Student: The target is an antibiotic biosynthesis monooxygenase from Sphingomonadales: MIRSARWIELVACPGRERDVAAFLIDALPVAQRDEGVRCWFGIRLDHSTFAIFYAFDSGEVGEAQFSAAFAEVLKDRSGSLLSQEPKIRSADVLAAKLREGD

The starting nanobody is: QVQLVETGGGSVQAGDSLTLSCAASERLSSFDLLGWYRQVPGKEREPVAALLTRSGKTNYADSVEGRFTISRDNAKNTMYLRMSSLKPEDTAVYYCAAYRLGSTGRLYLYWGQGTQVTVSS

A model of the two together, with the target as the first chain:
């Protein structure tokens, strides 16, 4: 059952917005192979602000390990793409609906 | 062109140890993330272990934590997966992977060809 989520806020440097968008698009195949991840979204909130939202089952220590690893890669490389370090928030999932088998 | 080549697979018995190697055609420090995946026939590849090249931090799938160790030798451009206390459930084709975040924000993903590990009870 989905019980945990991460929200990662990414603020692009001026002029790097398309590059951040491309990163999120390119990261999808990696997230798809991350079996601990029950859902994963690369999100654009406005012109310069992006997010990653993903959710996983509680009690899986390795859940979302590659999704978390890519946030760390962005943190290490943020000076060229992001105007600030990624902001990471953890959340408890109180309710979820996913279409299984569709 | 980046090449990754796995070696060290084979057949062993439950409880044995085995170390897989992955030689890269480039310096390992040129990548941002190193990893091992495995695939059982009829299933998707699943992540096993990851290593962040700059920090050295590691992550493991729950099913292998405490038994498997990812490591690297930068001088040999080789990463490793040491597998101990092997179980029949660890039988799979093991793939190494490397990821690079380009200057334009593009994520480059490279795979090895795979090496078979078979664990008999």
């Amino acid at each position: 059952m989905i019980r945990s989520a991460r929200w990662i806020e990414l603020v692009a440097c001026p002029g790097r917005e398309r590059d951040v968008a491309a990163f999120l698009i390119d990261a999808l195949p990696v997230a798809q192979r991350d079996e601990g991840v029950r859902c994963w979204f690369g999100i654009r909130l406005d012109h310069s602000t992006f997010a990653i939202f993903y959710a996983f089952d509680s009690g899986e220590v390795g859940e979302a390990q590659f999704s978390a690893a890519f946030a760390e890669v962005l943190k290490d490389r943020s000076g060229s793409l992001l105007s600030q370090e990624p902001k990471i928030r953890s959340a408890d999932v109180l309710a979820a609906k996913l279409r299984e088998g569709d | 062109q980046v090449q990754l080549v796995e070696t060290g697979g084979g057949s062993v018995q439950a409880g044995d140890s085995l170390t897989l190697s992955c030689a890269a055609s480039e310096r390992l420090s040129s990548f941002d993330l190193l990893g091992w995946y495995r695939q059982v026939p009829g299933k998707e590849r699943e992540p096993v272990a990851a290593l962040l090249t700059r920090s050295g931090k590691t992550n493991y799938a729950d099913s292998v934590e405490g038994r498997f160790t990812i490591s690297r030798d930068n001088a040999k451009n080789t990463m490793y997966l040491r597998m101990s206390s092997l179980k029949p459930e660890d039988t799979a084709v093991y793939y190494c992977a490397a990821y690079r975040l380009g200057s334009t924000g593009r994520l480059y993903l490279y795979w090895g060809q795979g090496t078979q590990v078979t664990v008999s009870s």

How does it sit?

Tutor: Structures and binding effects here all come from computer models, not measurements. Numbering runs sequentially along each chain, not by an antibody scheme. The binder lies against target helices, with CDR3 reaching Phe23, Asp26 and Val30, CDR1 meeting Phe70, Val73 and Arg77, and CDR2 and the framework covering Phe66. Each variant is compared with the reference, the best design so far.

Student: Does Leu52Tyr with Leu109Met bind more tightly or more loosely?

Tutor: More loosely, by prediction. Binder Leu52 in CDR2 rests against target Glu72, while Leu109 in CDR3 has no stable partner. The variant has no reliable pose, so the cause is unclear.

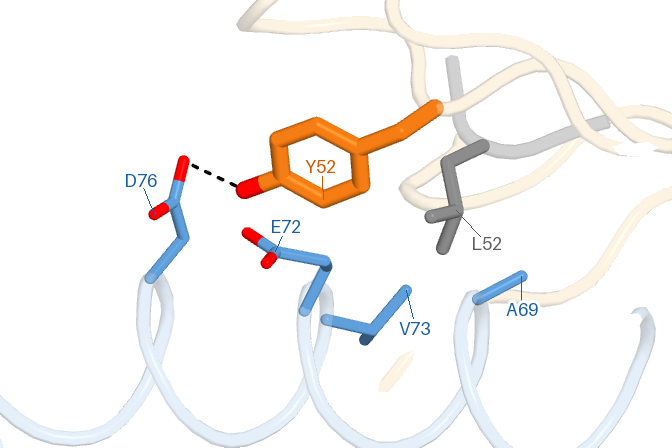
Leu52Tyr near target Glu72 and Val73, with the old side chain gray, the new one orange and target residues blue. Throughout, dashed lines are the polar contacts of just the one model drawn; the text counts only contacts that most of the models share.

Student: How does affinity compare with Ser103Gly and Leu107Phe?

Tutor: Predicted affinity is lower. In CDR3, the Ser103 backbone hydrogen-bonds to target Arg16, and Leu107 lies against target Asp26, Ala27 and Phe70. Glycine may loosen the loop, or phenylalanine crowd it, but the placement is too uncertain to tell.

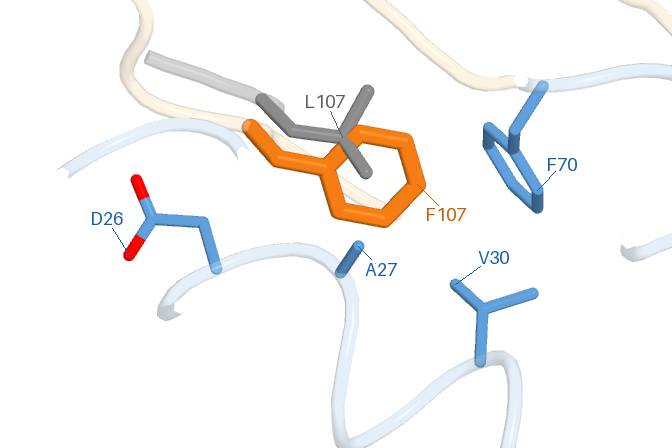
Leu107Phe near target Asp26, Ala27 and Phe70.

Student: How do you rate Asp32Leu with Ser103Trp?

Tutor: Harmful, the predictions suggest. Asp32 in CDR1 forms a salt bridge with target Arg77, which leucine cannot make. That may matter, but bulky tryptophan arrives too, and no dependable pose emerges.

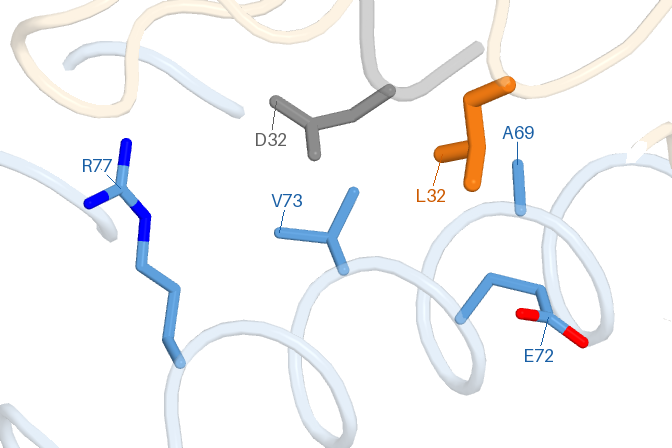
Asp32Leu near target Val73 and Arg77.

Student: Is binding worse or better with Asn59Ile?

Tutor: Better, as modelled. Asn59 in CDR2 only grazes target Gln65, whereas isoleucine sits against both Gln65 and Phe66. A nonpolar side chain probably covers that aromatic ring better. This becomes the reference.

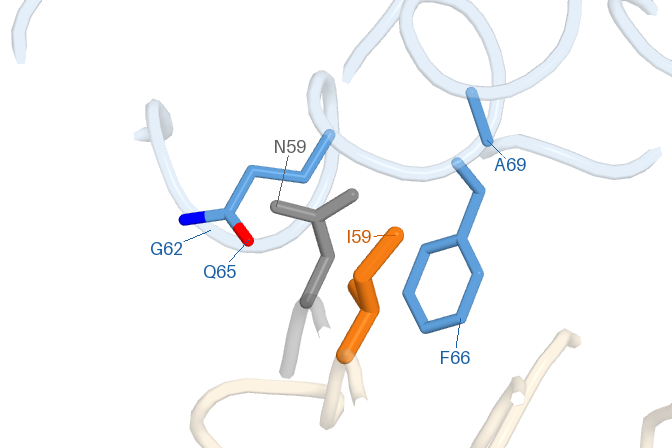
Asn59Ile near target Gln65 and Phe66.

Student: Would Leu101Val with Leu107Val make it worse or better?

Tutor: Far worse, in the prediction. These CDR3 leucines cover target Phe23, Val73 and Phe70 between them, and their backbones hydrogen-bond to Arg77 and Asp26 respectively. Valines may be too short for that patch, though there is no trustworthy pose to confirm it.

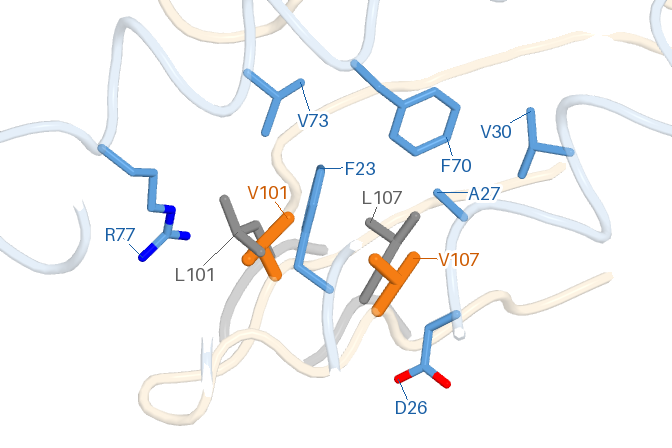
Leu101Val and Leu107Val near target Phe23, Asp26, Phe70 and Arg77.

Student: Is the Leu52Ile variant tighter or looser?

Tutor: Neither; it is predicted to bind about as well. Isoleucine keeps the contact with target Glu72 and adds Ala69, suggesting that a similarly sized nonpolar group serves equally. The reference keeps leucine.

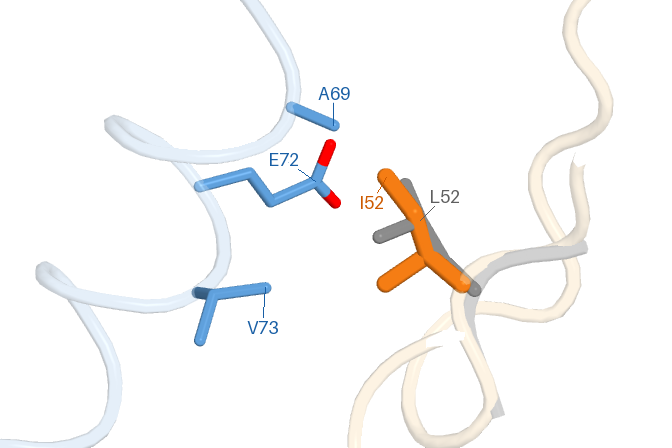
Leu52Ile near target Ala69 and Glu72.

Student: What happens to affinity with Ala50Phe and Gly105Ile?

Tutor: Computed affinity falls. In CDR2, Ala50 touches target Phe66, and phenylalanine also reaches Gln65 and Ala69. In CDR3, Gly105 skims target Phe23 and nearby residues, while isoleucine meets target Ile8, Phe23, Ile52, Phe70 and Leu74. But the binder sits differently, so these contacts are not simple additions to the old interface.

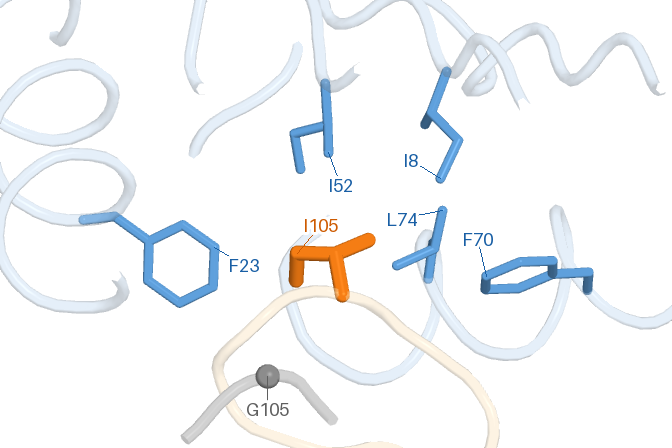
Gly105Ile near target Ile8, Phe23 and Leu74, with the old binder laid onto the new pose.

Student: Your rating for Asp32Glu with Leu109Phe?

Tutor: Harmful, going by the model. Glu32 keeps the salt bridge to target Arg77, and Phe109 trades leucine's faint contact with target Arg33 for Pro29 and Val30. Meanwhile, binder Leu33 loses target Phe70, and binder Arg45 approaches the like-charged Arg33. Those shifts may outweigh the gains.

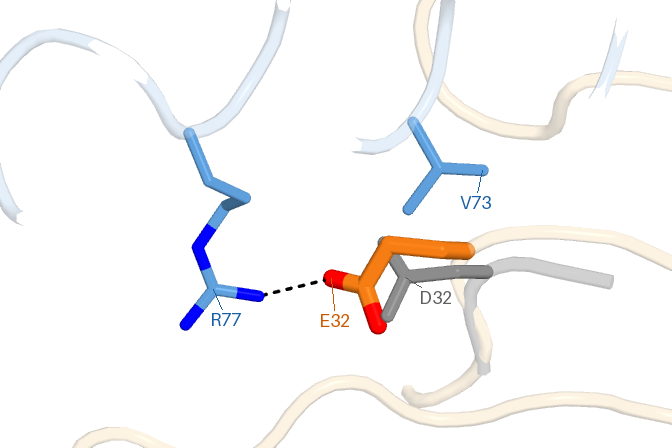
Asp32Glu near target Val73 and Arg77.

Student: Worse or better with Leu109Glu?

Tutor: Far better, by prediction. Where leucine hardly reaches target Arg33, glutamate forms a salt bridge, and binder Tyr99 gains a hydrogen bond to the same arginine. Complementary charge is the likely reason. The reference takes Glu109.

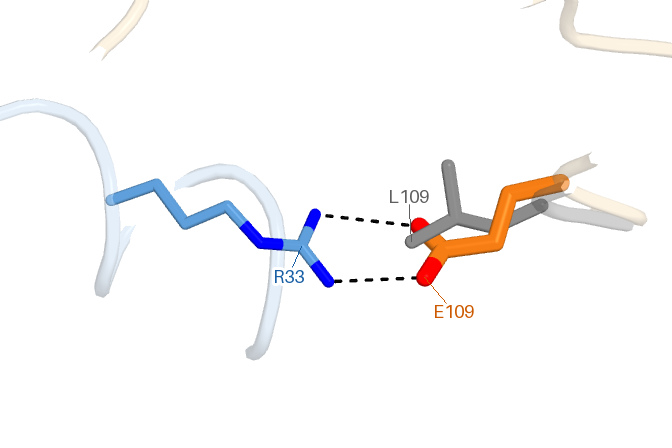
Leu109Glu near target Arg33.

Student: Would Leu33Trp with Arg106His help or hurt?

Tutor: They are predicted to help. In CDR1, tryptophan keeps leucine's contacts with target Phe70 and Val73 and exchanges Ala69 for Val30. In CDR3, histidine replaces a salt bridge to target Asp26 with a hydrogen bond and leans on Ala22. Binder Tyr99 and Leu107 lose Phe70, which the large ring perhaps covers in their place. Both swaps are kept, their separate contributions unknown.

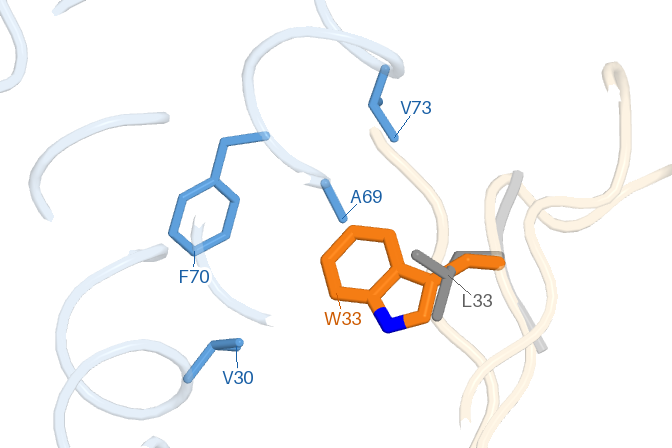
Leu33Trp near target Val30, Phe70 and Val73.

Student: Tighter or looser with Ser55Leu and Ile59Val?

Tutor: Looser, as computed. In CDR2, Leu55 settles against target Glu72, which serine only brushes, and Val59 retains Gln65 and Phe66. However, binder Leu52 loses Glu72, and Trp33 shifts from target Val73 toward Phe66 and Ala69. That rearrangement may be the cost.

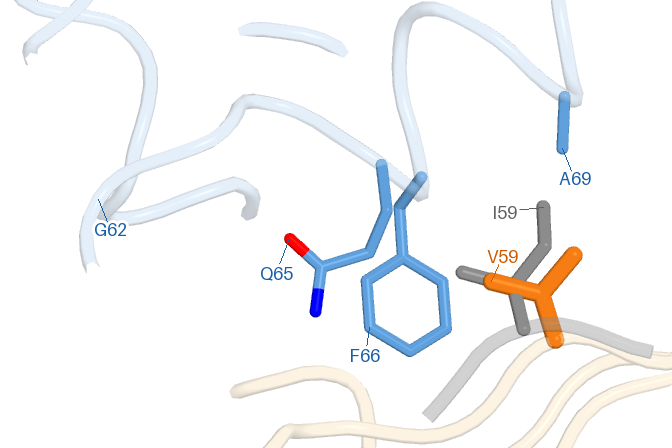
Ile59Val near target Gln65 and Phe66.

Student: How does affinity compare for Leu52Ala with Gly105Ser?

Tutor: Predicted affinity is far lower. Alanine removes most of the side chain lying against target Glu72. Gly105 by now makes a backbone-to-backbone hydrogen bond with target Phe23, an approach that serine might obstruct. With no settled pose, either could be responsible.

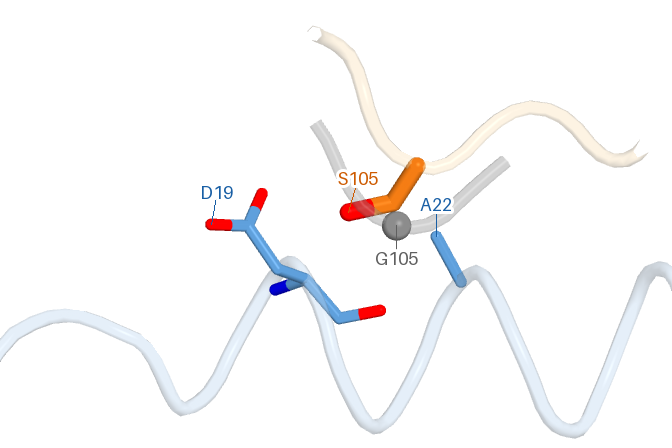
Gly105Ser near target Asp19 and Ala22.

Student: How do you rate Leu52Asp alone?

Tutor: Very harmful, the model suggests. No convincing pose is found, but aspartate would put negative charge beside target Glu72 and remove leucine's nonpolar surface. Both are plausible causes.

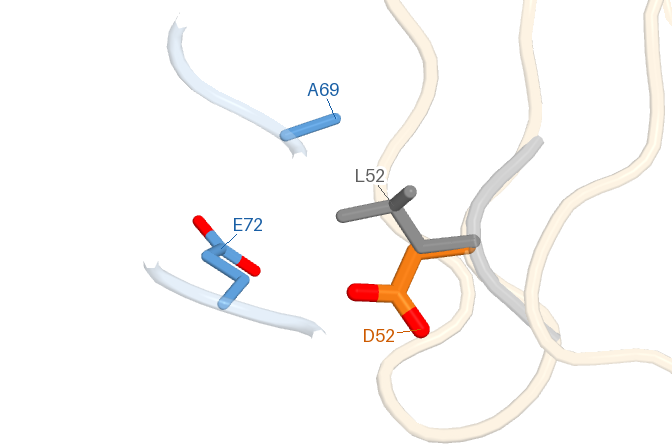
Leu52Asp near target Ala69 and Glu72, with the variant laid onto the earlier design's pose.

Student: Is binding worse or better with Ala50Tyr and Leu101Ile?

Tutor: Better, in the prediction. Tyr50 extends alanine's contact with target Phe66 to Ala69. Ile101 gives up target Val73 but keeps Phe23 and Arg77, including the backbone hydrogen bond. Binder Ile59 also gains Ala69, and Ala61 gains Phe66, so fuller coverage there may help. Neither swap is isolated, and both join the reference.

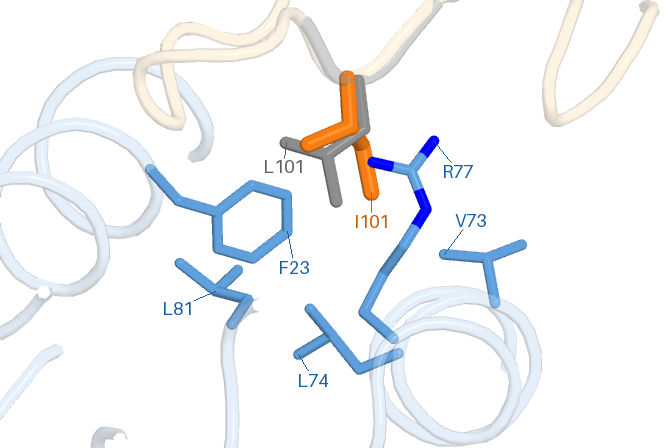
Leu101Ile near target Phe23, Val73 and Arg77.

Student: Would Ile59Leu with Leu107His make it worse or better?

Tutor: Far worse, as modelled. Ile59 covers target Phe66 and Ala69, and Leu107 lies against Phe23, Asp26 and Ala27. Leucine branches differently from isoleucine, and histidine is polar for a largely nonpolar site, but the uncertain pose leaves the cause open.

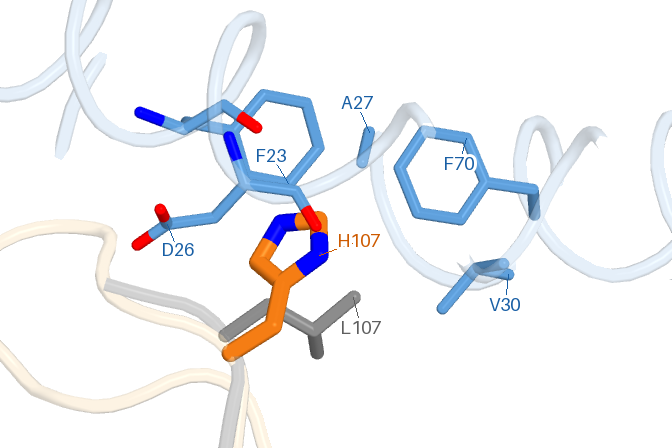
Leu107His near target Phe23, Asp26 and Ala27.

Student: Does Asp32Ala with Ser103Tyr bind more tightly or more loosely?

Tutor: More loosely, by prediction. Ala32 still touches target Val73 but loses the Arg77 salt bridge. Tyr103 merely keeps the backbone hydrogen bond to target Arg16, and binder Leu107 loses Ala27. The missing bridge is a suspect, although the earlier Glu32 variant keeps it and also falls behind.

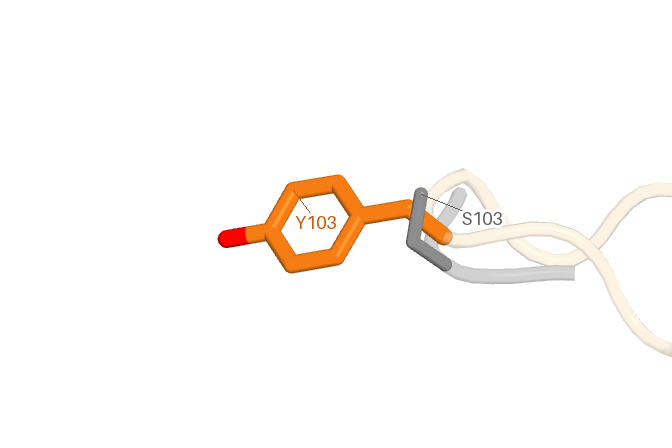
Ser103Tyr, with no target residue close enough to be drawn.

Student: And affinity with Arg100Asn?

Tutor: It is predicted to be lower. Neither residue at this CDR3 position touches the target consistently, so contacts don't explain it. Loop shape or overall charge might be involved.

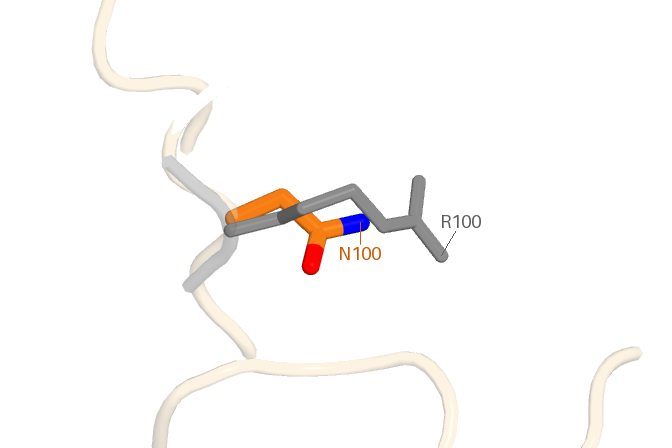
Arg100Asn, with no target residue close enough to be drawn.

Student: Which design is best overall?

Tutor: The one carrying Leu33Trp, Ala50Tyr, Asn59Ile, Leu101Ile, Arg106His and Leu109Glu. It is predicted to bind far better than the start, with a confidently modelled interface.

Its sequence is: QVQLVETGGGSVQAGDSLTLSCAASERLSSFDWLGWYRQVPGKEREPVAYLLTRSGKTIYADSVEGRFTISRDNAKNTMYLRMSSLKPEDTAVYYCAAYRIGSTGHLYEYWGQGTQVTVSS

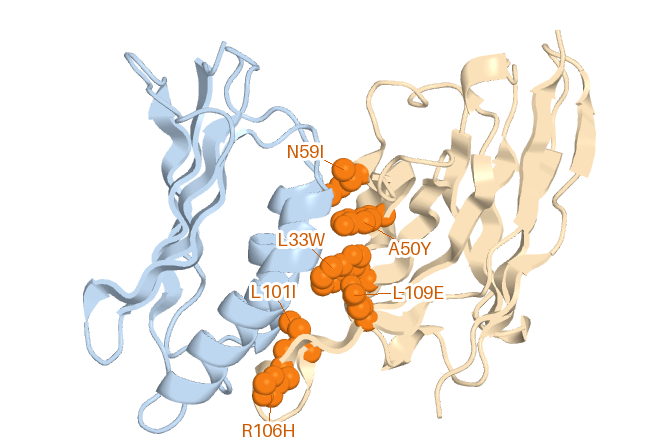
The final complex, with the target pale blue, the binder pale orange and side chains that differ from the start as orange spheres.

Student: What does this target want from a binder?

Tutor: The predictions most clearly favor an acid at binder position 109, facing target Arg33, and nonpolar isoleucine at 59, over target Phe66. At 52, beside target Glu72, they favor leucine or isoleucine and strongly disfavor aspartate.

With evidence only from paired swaps, they also favor Trp33 and Tyr50 over the target's Phe66-to-Val73 stretch, Ile101 against Phe23, and His106 hydrogen-bonding to Asp26. They lean toward keeping Asp32 opposite target Arg77, along with Ser103, Gly105 and Leu107 in CDR3, whose backbones bond to the target. Arg100 is favored over asparagine despite its lack of steady contact.

What they caution against is shortening both 101 and 107, adding a side chain at 105, or assuming that extra contacts help when they disturb the existing fit.